Antibody Fv variants against a Bradyrhizobium DUF1488 protein

Target, a DUF1488 domain-containing protein from Bradyrhizobium: MLHSIKTTRFNVTVRRIATGCDFHISLFARDEATACERAKDRARFAEGISRAKLATLEANGIAVFRVVSSGISPDQSRPVGKAPRPLAFPPLN

Starting Fv, numbered sequentially along each chain: VH: QVQLVQSGAEVKKPGASVKVSCKASGYTFTSSSINWVRQAPRQGLEWMGMIIIGFNVARYAQKFKDRVTMTRDTSTSTVYMELSSLRSEDTAVYYCARLRFTDRDGGLDYWGQGTLVTVSS VL: DIVMTQTPLSLSVTPGQPASISCRSSESVLNDKGKTNLYWYLHKPGQPPQLLIYLVSNRFSGVPDRFSGSGSGTDFTLKISRVEAEDVGVYYCMQNLRMPATFGGGTKVEIK

The predicted pose of the binder on its target:
């Protein structure tokens, strides 16, 4: 039962390079590198950019997001109740 | 049905902080975003920022980015907006509003009743 | 930021007469899916704002059919075919294509 990968809450600020807009993300991850990659994926979702579109842009040398800062959150409290899998946002109509 | 209920009115001094809550019910909280909009006396509507609940992603208007923090508690279906370093021009009614999750293009469809924050010396 | 400009700033309307409110965006609000992220809200005295029209021309649930929206590009119009006493308030257009979401300056509608 107690097999688990230790996770830590990180606070990550991601910037959309083209606009200078910042995304403030707090999430649990095994390490900072994973936290930063997952934070960029969440910023992508927030901008409405598909993973395929992002991959195409990056394959053509276009940097879309940059991690501006990251670090261990001073708040390591966990949500009350079960920690669900990340929720899928509803499909487009 | 869908309901957003906000915390009560507050009176604050300049330099203080205020934290306004918005409790959601009647829909799947974690599949939505909550936006904050304020209206100062004799002014129009001003968007402050938003939080995507399921991903815990917050975004702020540039004007507020250094003074505002938006958080949520999924166990109580509640969003919080905290505005620090208050000034007299922050006197306003603060609204939370839902962005429809099933129709990303549906706009801010349900609004809380508003919370008056008065900042006076 | 996308600037939303409304005209007129106020309207004084005889009950039963039409009203027309213009909104212009400083740049296109057409999204990647061909939808135009333009919205209309009514802020009645003593109530929170309420959604009237989404995506330029779609009436939100419960909104009377005397309200209609139209427009394309950067120019949009809200029309009220016959103004009623309950329509008094301040009307706002809004875009949420690009962050920050922005509102027009508002158009106050009053009964003469």
């Amino acid at each position: 039962m107690l097999h688990s990968i230790k996770t830590t809450r990180f606070n990550v600020t991601v910037r959309r390079i083209a606009t200078g807009c910042d995304f403030h993300i707090s999430l649990f991850a095994r390490d900072e590198a994973t936290a930063c990659e997952r934070a960029k994926d969440r910023a992508r979702f927030a901008e409405g950019i598909s993973r395929a579109k992002l991959a195409t842009l990056e394959a053509n040398g276009i940097a879309v997001f940059r991690v501006v800062s990251s670090g261990i959150s001073p708040d390591q409290s966990r949500p009350v109740g079960k920690a669900p899998r990340p929720l899928a946002f509803p499909p487009l109509n | 049905q869908v309901q957003l209920v906000q915390s009560g009115a507050e009176v604050k001094k300049p330099g203080a902080s205020v934290k306004v809550s918005c409790k959601a019910s009647g829909y799947t909280f974690t599949s939505s975003s909550i936006n904050w909009v304020r209206q100062a006396p004799r002014q129009g509507l001003e968007w402050m920022g938003m939080i995507i609940i399921g991903f815990n992603v917050a975004r702020y208007a540039q004007k507020f980015k250094d003074r505002v923090t938006m958080t949520r508690d999924t166990s109580t279906s509640t969003v919080y907006m905290e505005l620090s370093s208050l000034r007299s021009e922050d006197t306003a009614v603060y609204y939370c509003a839902r962005l429809r999750f099933t129709d990303r293009d549906g706009g801010l469809d349900y609004w809380g009743q508003g919370t008056l924050v008065t900042v006076s010396s | 930021d996308i600037v939303m400009t409304q005209t007129p700033l106020s309207l004084s309307v005889t009950p039963g007469q039409p009203a027309s409110i213009s909104c212009r965006s400083s740049e296109s609000v057409l999204n990647d899916k061909g939808k135009t992220n333009l919205y209309w809200y009514l802020h009645k005295p003593g109530q929170p704002p309420q959604l009237l029209i989404y995506l330029v021309s779609n009436r939100f649930s419960g909104v009377p059919d005397r309200f209609s929206g139209s427009g394309s590009g950067t120019d949009f119009t809200l029309k009220i075919s016959r103004v009623e006493a309950e329509d008094v308030g301040v009307y706002y257009c809004m875009q949420n294509l690009r962050m920050p979401a922005t509102f027009g300056g508002g158009t106050k509608v009053e009964i003469k």

All structures here, and all gains, losses and ties in binding, are computed rather than measured.

1. VH I52Y with F55R is predicted to bind worse than the starting design, which remains the parent. In the parent, VH I52 and F55 of CDR-H2 share target F89, with I52 also against target A46 and F55 against target R42 and F45. The variant cannot be placed reliably, so its contacts are unknown. Extra bulk or charge may suit this largely nonpolar patch poorly.

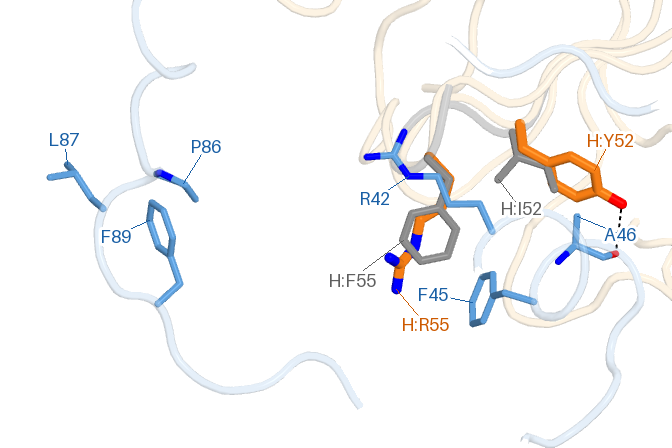
VH I52Y and F55R, with old side chains gray, new ones orange, and target residues including R42, F45, A46 and F89 blue. These views use one predicted model apiece and draw its polar contacts as dashes; the description keeps to bonds found in a majority of the models.

2. VH G54Y with N56Y is expected to enhance affinity greatly and becomes the parent. VH G54 only grazes target F89, whereas Y54 lies against target R85, P86 and F89. VH N56 hydrogen-bonds to the backbone of target S26; Y56 makes a backbone-to-backbone bond and also packs against that residue. Aromatic rings stack well on proline and phenylalanine, which plausibly helps at VH 54, though either edit could contribute.

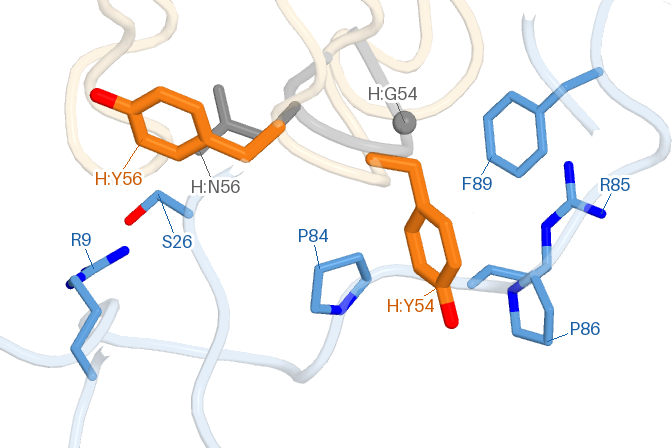
VH G54Y and N56Y with target S26, R85, P86 and F89.

3. VH Y56N with D103N is a poorer predicted binder than the parent and is dropped. VH N56 still bonds to the backbone of target S26 but lacks the tyrosine's packing, and VH Y54 and F55 lose target F89. Neither residue at VH 103 makes a lasting contact, so the reversion is the likelier cause, although it is not isolated.

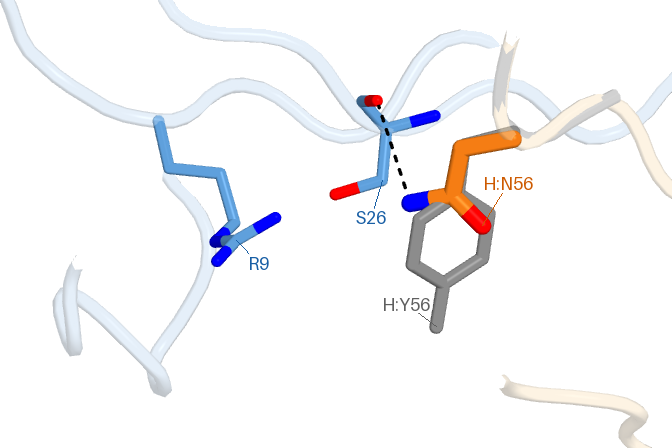
VH Y56N beside target R9 and S26.

4. VH A58I with F101Y is predicted to bind better, and both edits carry forward. In CDR-H3, VH F101 only brushes target P90, while Y101 settles against target F45 and F89. VH 58 keeps its main-chain hydrogen bond with target H24. Elsewhere, VH S31 gains target P86 and VH F55 gains target P90 and L92, as other contacts with target P91 and L92 lapse. A fuller aromatic cluster may explain the gain.

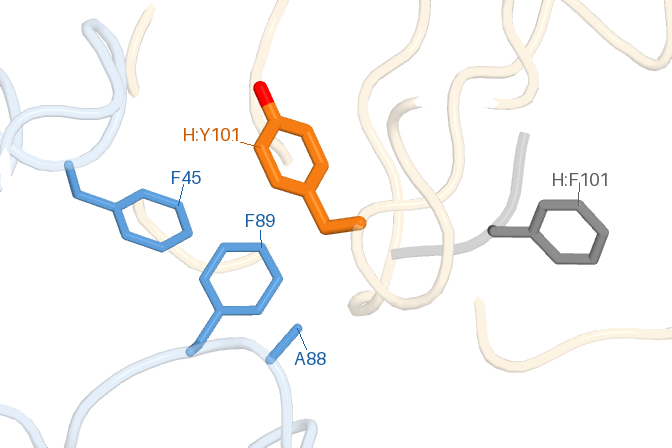
VH F101Y with target F45, A88 and F89, the old binder overlaid on the new pose.

5. VH Y54K with Y56N is expected to reduce affinity sharply, so the parent stays. VH K54 holds none of the tyrosine's contacts with target R85, P86 and F89, and VH N56 only skims target H24 to S26. Lysine offers no flat face and brings positive charge toward target R85, but the loss probably reflects weakening at both sites.

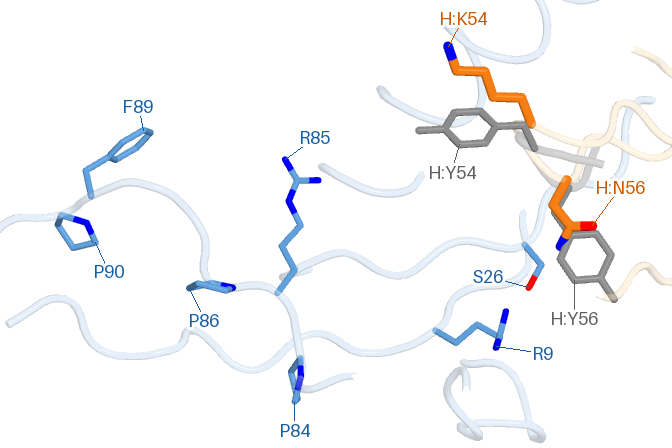
VH Y54K and Y56N with target S26, R85, P86 and F89.

6. VH I52L with R59W is a much poorer predicted binder and is set aside. VH R59 rests on target F23 and forms a salt bridge with target E47; W59 keeps F23 and reaches target A46, but loses the bridge. VH L52 retains target F89 and gives up A46. The binding pose moves, and VH Y54 leaves target R85 and P86 for P84. The bulky indole may be forcing this rearrangement.

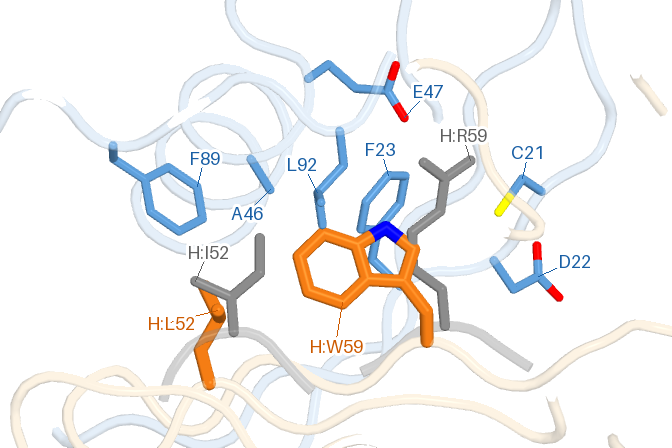
VH I52L and R59W with target F23, A46, E47 and F89.

7. VH F55Y with R59Q leaves predicted binding about unchanged, and the parent is retained. VH Y55 preserves the bond from its backbone to target R42 and most of the ring packing, adding a hydrogen bond to the backbone of target P90. VH Q59 stays on target F23 without the salt bridge to E47. Either that bridge matters little or the new bonding offsets its loss.

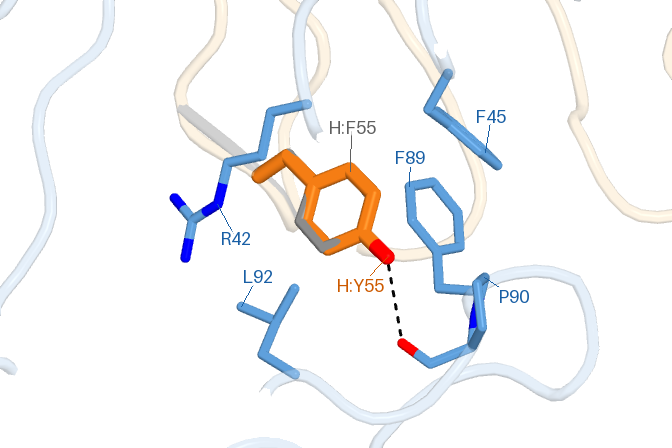
VH F55Y among target R42, F45, F89, P90 and L92.

8. VH R59N with Y101W is predicted to bind about as well as the parent and is not adopted. VH N59 keeps target F23 and trades the salt bridge for a hydrogen bond to the backbone of target D22. VH W101 still covers target F45 but meets P90 instead of F89. The bridge again looks replaceable, and VH 101 seems to accept a larger ring.

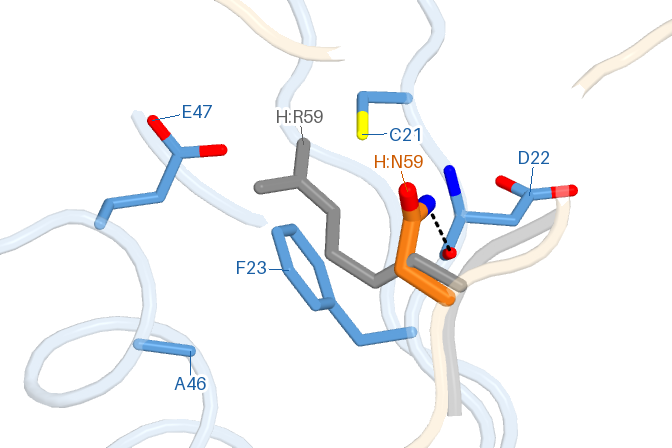
VH R59N with target D22, F23 and E47.

9. VH T30R with S31N is expected to reduce affinity and is discarded. VH 30 is peripheral with either side chain, while VH N31 loses the serine's contact with target P86. VH I52, Y54 and F55 also lose target F89, R85 and P90, respectively. These larger CDR-H1 residues may unsettle the proline-rich target loop, perhaps partly through repulsion between VH R30 and target R85.

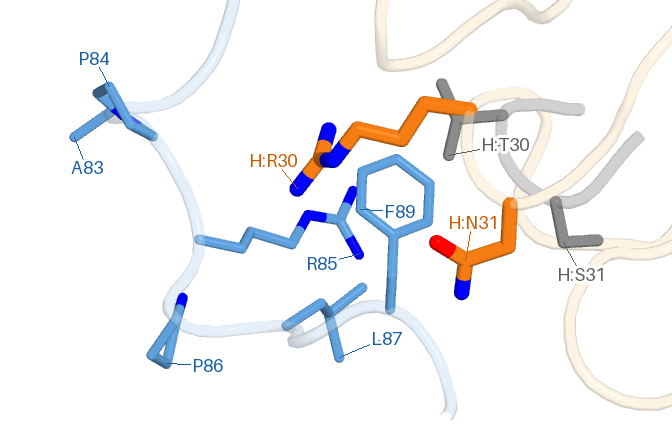
VH T30R and S31N with target R85, P86, L87 and F89.

10. With VH T30L and Y54R, the variant is predicted to bind worse, and the parent stands. VH L30 makes no persistent contact. VH R54 only grazes target A88, F89 and P90, in place of the tyrosine's packing on target R85, P86 and F89. Arginine has a planar end group, yet appears to be a poor substitute for the ring.

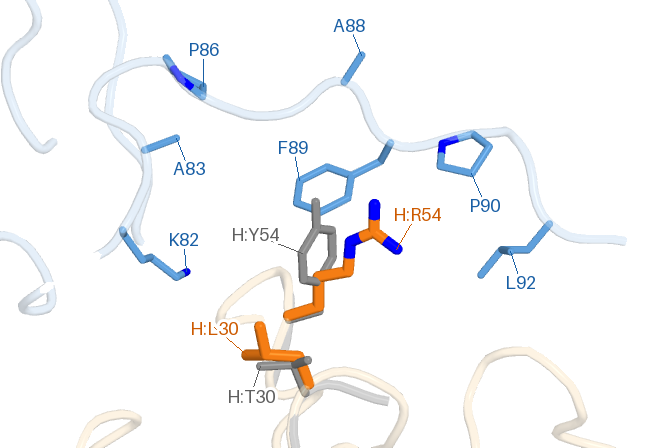
VH T30L and Y54R with target P86, A88, F89 and P90.

11. VH I58S with R59Y gives a poorer predicted binder, and neither edit is kept. VH S58 preserves the main-chain bond with target H24. VH Y59 lies against target C21 and F23 and lacks the salt bridge. Since earlier variants tolerate losing that bridge, the contacts do not readily explain the result. Serine may support the extended backbone less well than β-branched isoleucine.

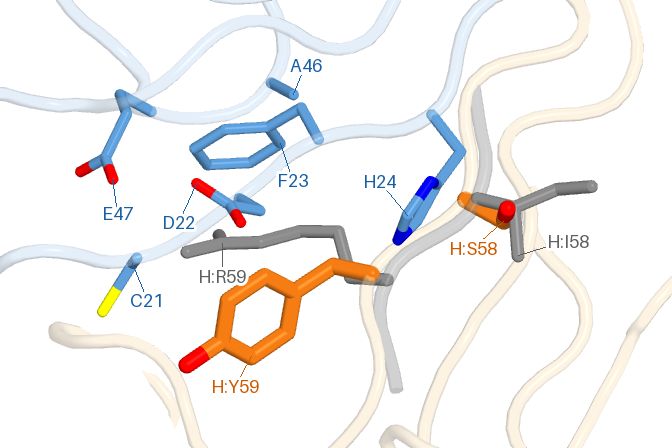
VH I58S and R59Y with target C21, F23, H24 and E47.

12. VH I52V with Y54K is predicted to bind far worse, leaving the parent in place. The shorter VH V52 touches target F45 instead of A46 and F89, and VH K54 again finds no stable partner. VH F55 also loses target F89 and P90, and VH S31 loses target P86. Together the edits seem to release much of the target loop.

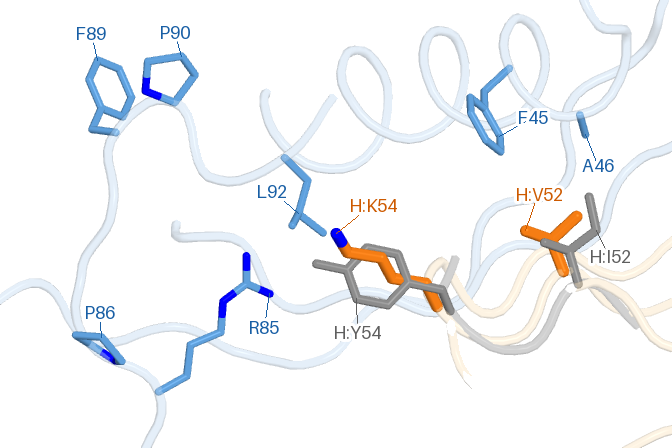
VH I52V and Y54K with target F45, A46, R85, P86 and F89.

13. VH Y54Q with Y56N is expected to reduce affinity greatly and is dropped. The edits remove the rings that meet target S26 and target R85, P86 and F89. No dependable model of the complex emerges, so new contacts cannot be assigned. Glutamine is neutral, which suggests that the loss in variant 5 is not simply a matter of lysine's charge.

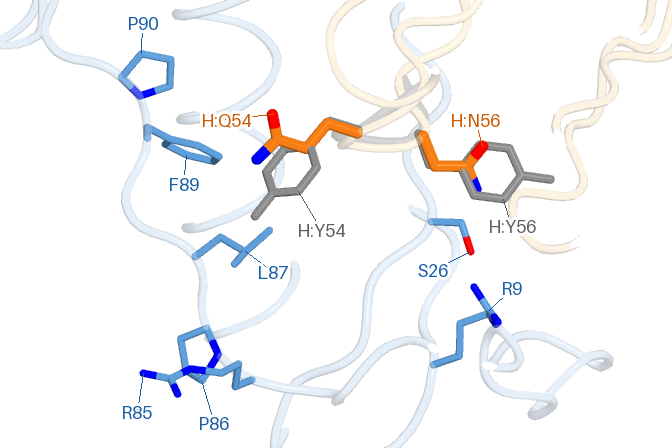
VH Y54Q and Y56N with target S26, R85, P86 and F89.

14. VH I52L with F55L is a comparable predicted binder, and the parent is unchanged. VH L55 keeps its backbone bond to target R42 and its packing on R42, F45 and F89. VH L52 meets target F45 and A46, while VH Y54 moves from target R85 and P86 to A83 and P84. An aliphatic side chain apparently can serve at VH 55, and the target loop may have more than one workable arrangement.

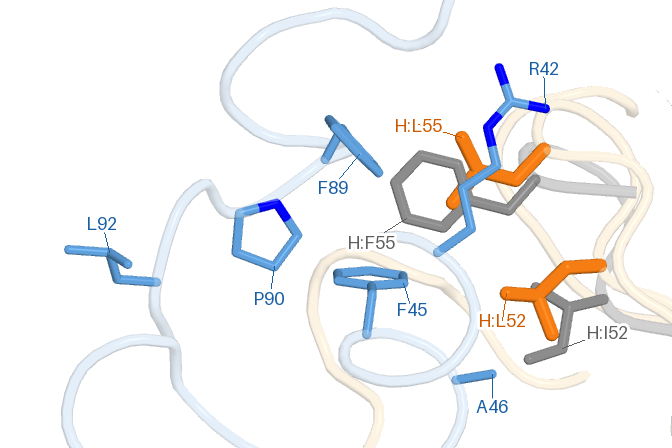
VH I52L and F55L with target R42, F45, A46 and F89.

15. VH I58Q with R104I is a far poorer predicted binder and is not carried forward. In the parent, VH I58 bonds to target H24 through its backbone, and VH R104 only brushes target F45. The variant's placement is too uncertain to interpret, and the parent's contacts do not explain so large a loss.

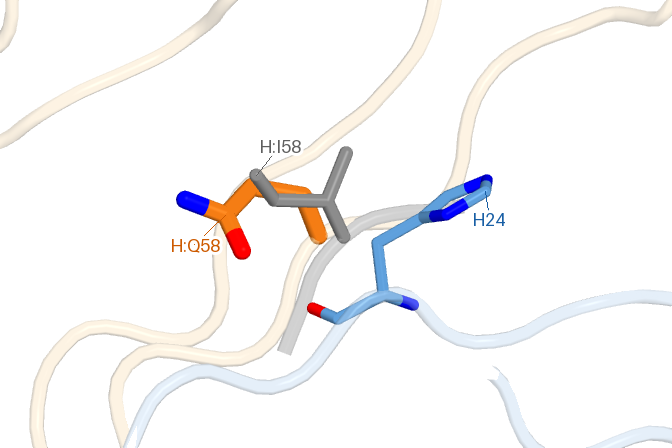
VH I58Q beside target H24.

16. VH R59V with T102E is expected to enhance affinity and becomes the parent. VH V59 keeps target F23 without the salt bridge, and VH E102, like the threonine, hardly reaches target A88. The new contacts lie elsewhere: VH R104 hydrogen-bonds to the backbone of target F45 and A46, and VL D32 meets target K53. Compact valine may let the Fv seat better, or reduced positive charge may suit this basic target; the edits are not separated.

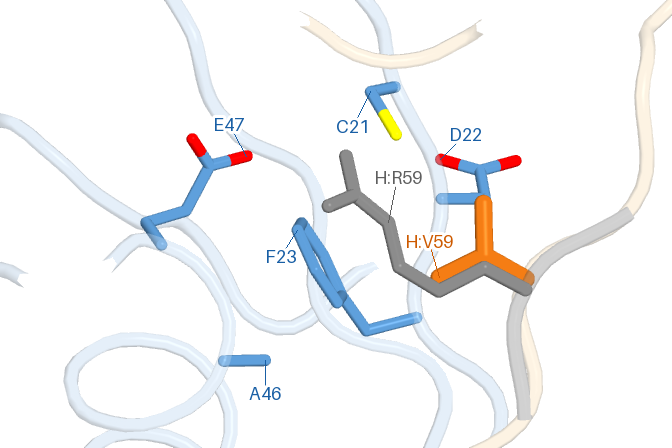
VH R59V with target C21, F23 and E47.

17. VH Y54K with VL M99S is predicted to bind worse, so the parent is kept. VH K54 holds target P86 but not R85 or F89. VL M99 lies against target C21 and F23, whereas S99 hydrogen-bonds to target E47. The new polar contacts apparently fail to make up for the packing lost at the two sites.

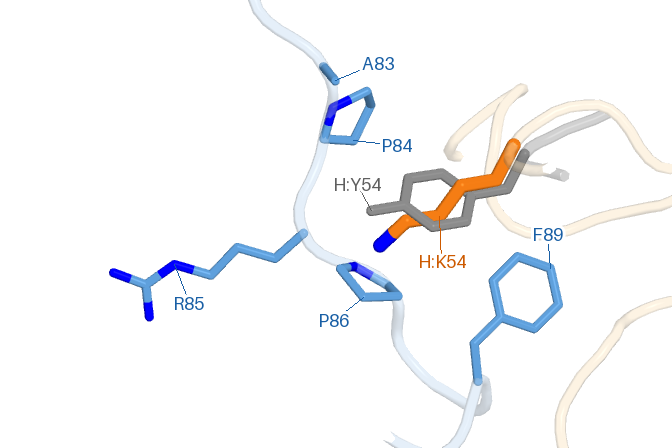
VH Y54K with target R85, P86 and F89.

18. VH I52L with R104L is expected to reduce affinity and is set aside. Both leucines touch target F45, but VH L52 gives up target A46 and F89, and VH L104 lacks the arginine's bonds to the backbone of target F45 and A46. VH Y54 shifts toward target A83 and P84. Variant 14 tolerates I52L and a similar shift, which points tentatively to the missing arginine.

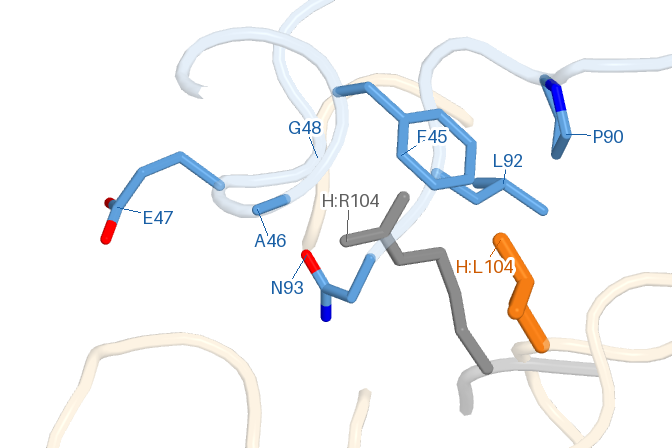
VH R104L with target F45, A46, E47 and G48.

The best design overall is variant 16, which is predicted to bind far better than the start and has a confidently modelled interface. It carries VH G54Y, N56Y, A58I, R59V, F101Y and T102E, with VL unchanged.

Final sequences: VH: QVQLVQSGAEVKKPGASVKVSCKASGYTFTSSSINWVRQAPRQGLEWMGMIIIYFYVIVYAQKFKDRVTMTRDTSTSTVYMELSSLRSEDTAVYYCARLRYEDRDGGLDYWGQGTLVTVSS VL: DIVMTQTPLSLSVTPGQPASISCRSSESVLNDKGKTNLYWYLHKPGQPPQLLIYLVSNRFSGVPDRFSGSGSGTDFTLKISRVEAEDVGVYYCMQNLRMPATFGGGTKVEIK

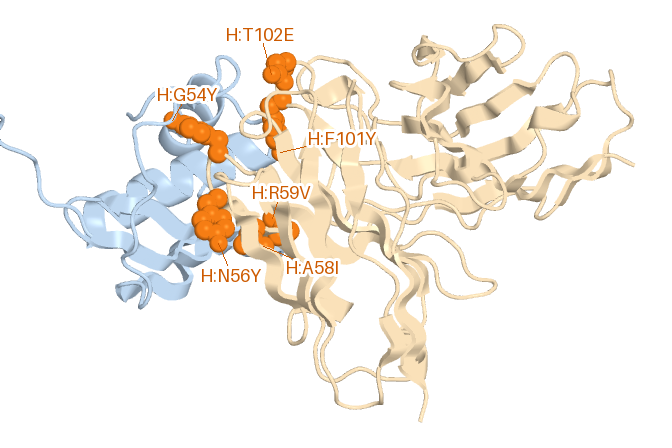
The whole final complex, with the target pale blue, the binder pale orange and side chains that differ from the start as orange spheres.

The predictions favor a binder whose CDR-H2 spans a strand, a helix and a proline-rich loop of the target, though paired edits make each single-position preference an inference. At the loop, they favor tyrosine at VH 54 against target R85, P86 and F89, with a small VH S31 beside P86. Around target F45, A46 and F89, they favor hydrophobic or aromatic side chains: VH I52, F55 and Y101. Tyrosine or leucine at VH 55 and tryptophan at VH 101 are tolerated in the pairs tried.

Along the strand, the preferred design uses backbone hydrogen bonds from VH Y56 and I58 to target S26 and H24. VH V57, VH V59 and VL M99 cover target F23, and VH Y60 rests on target H24. VH 59 appears to need packing more than a salt bridge. At the helical surface, VH R104 supplies hydrogen bonds to the target backbone, and VL D32 forms a salt bridge with target K53.

The predictions disfavor variants with lysine, arginine or glutamine at VH 54, asparagine at VH 56, polar residues at VH 58, large rings at VH 59 or aliphatic replacements for VH R104. They also weigh against enlarging VH 30 and 31, and against combining tyrosine at VH 52 with arginine at VH 55.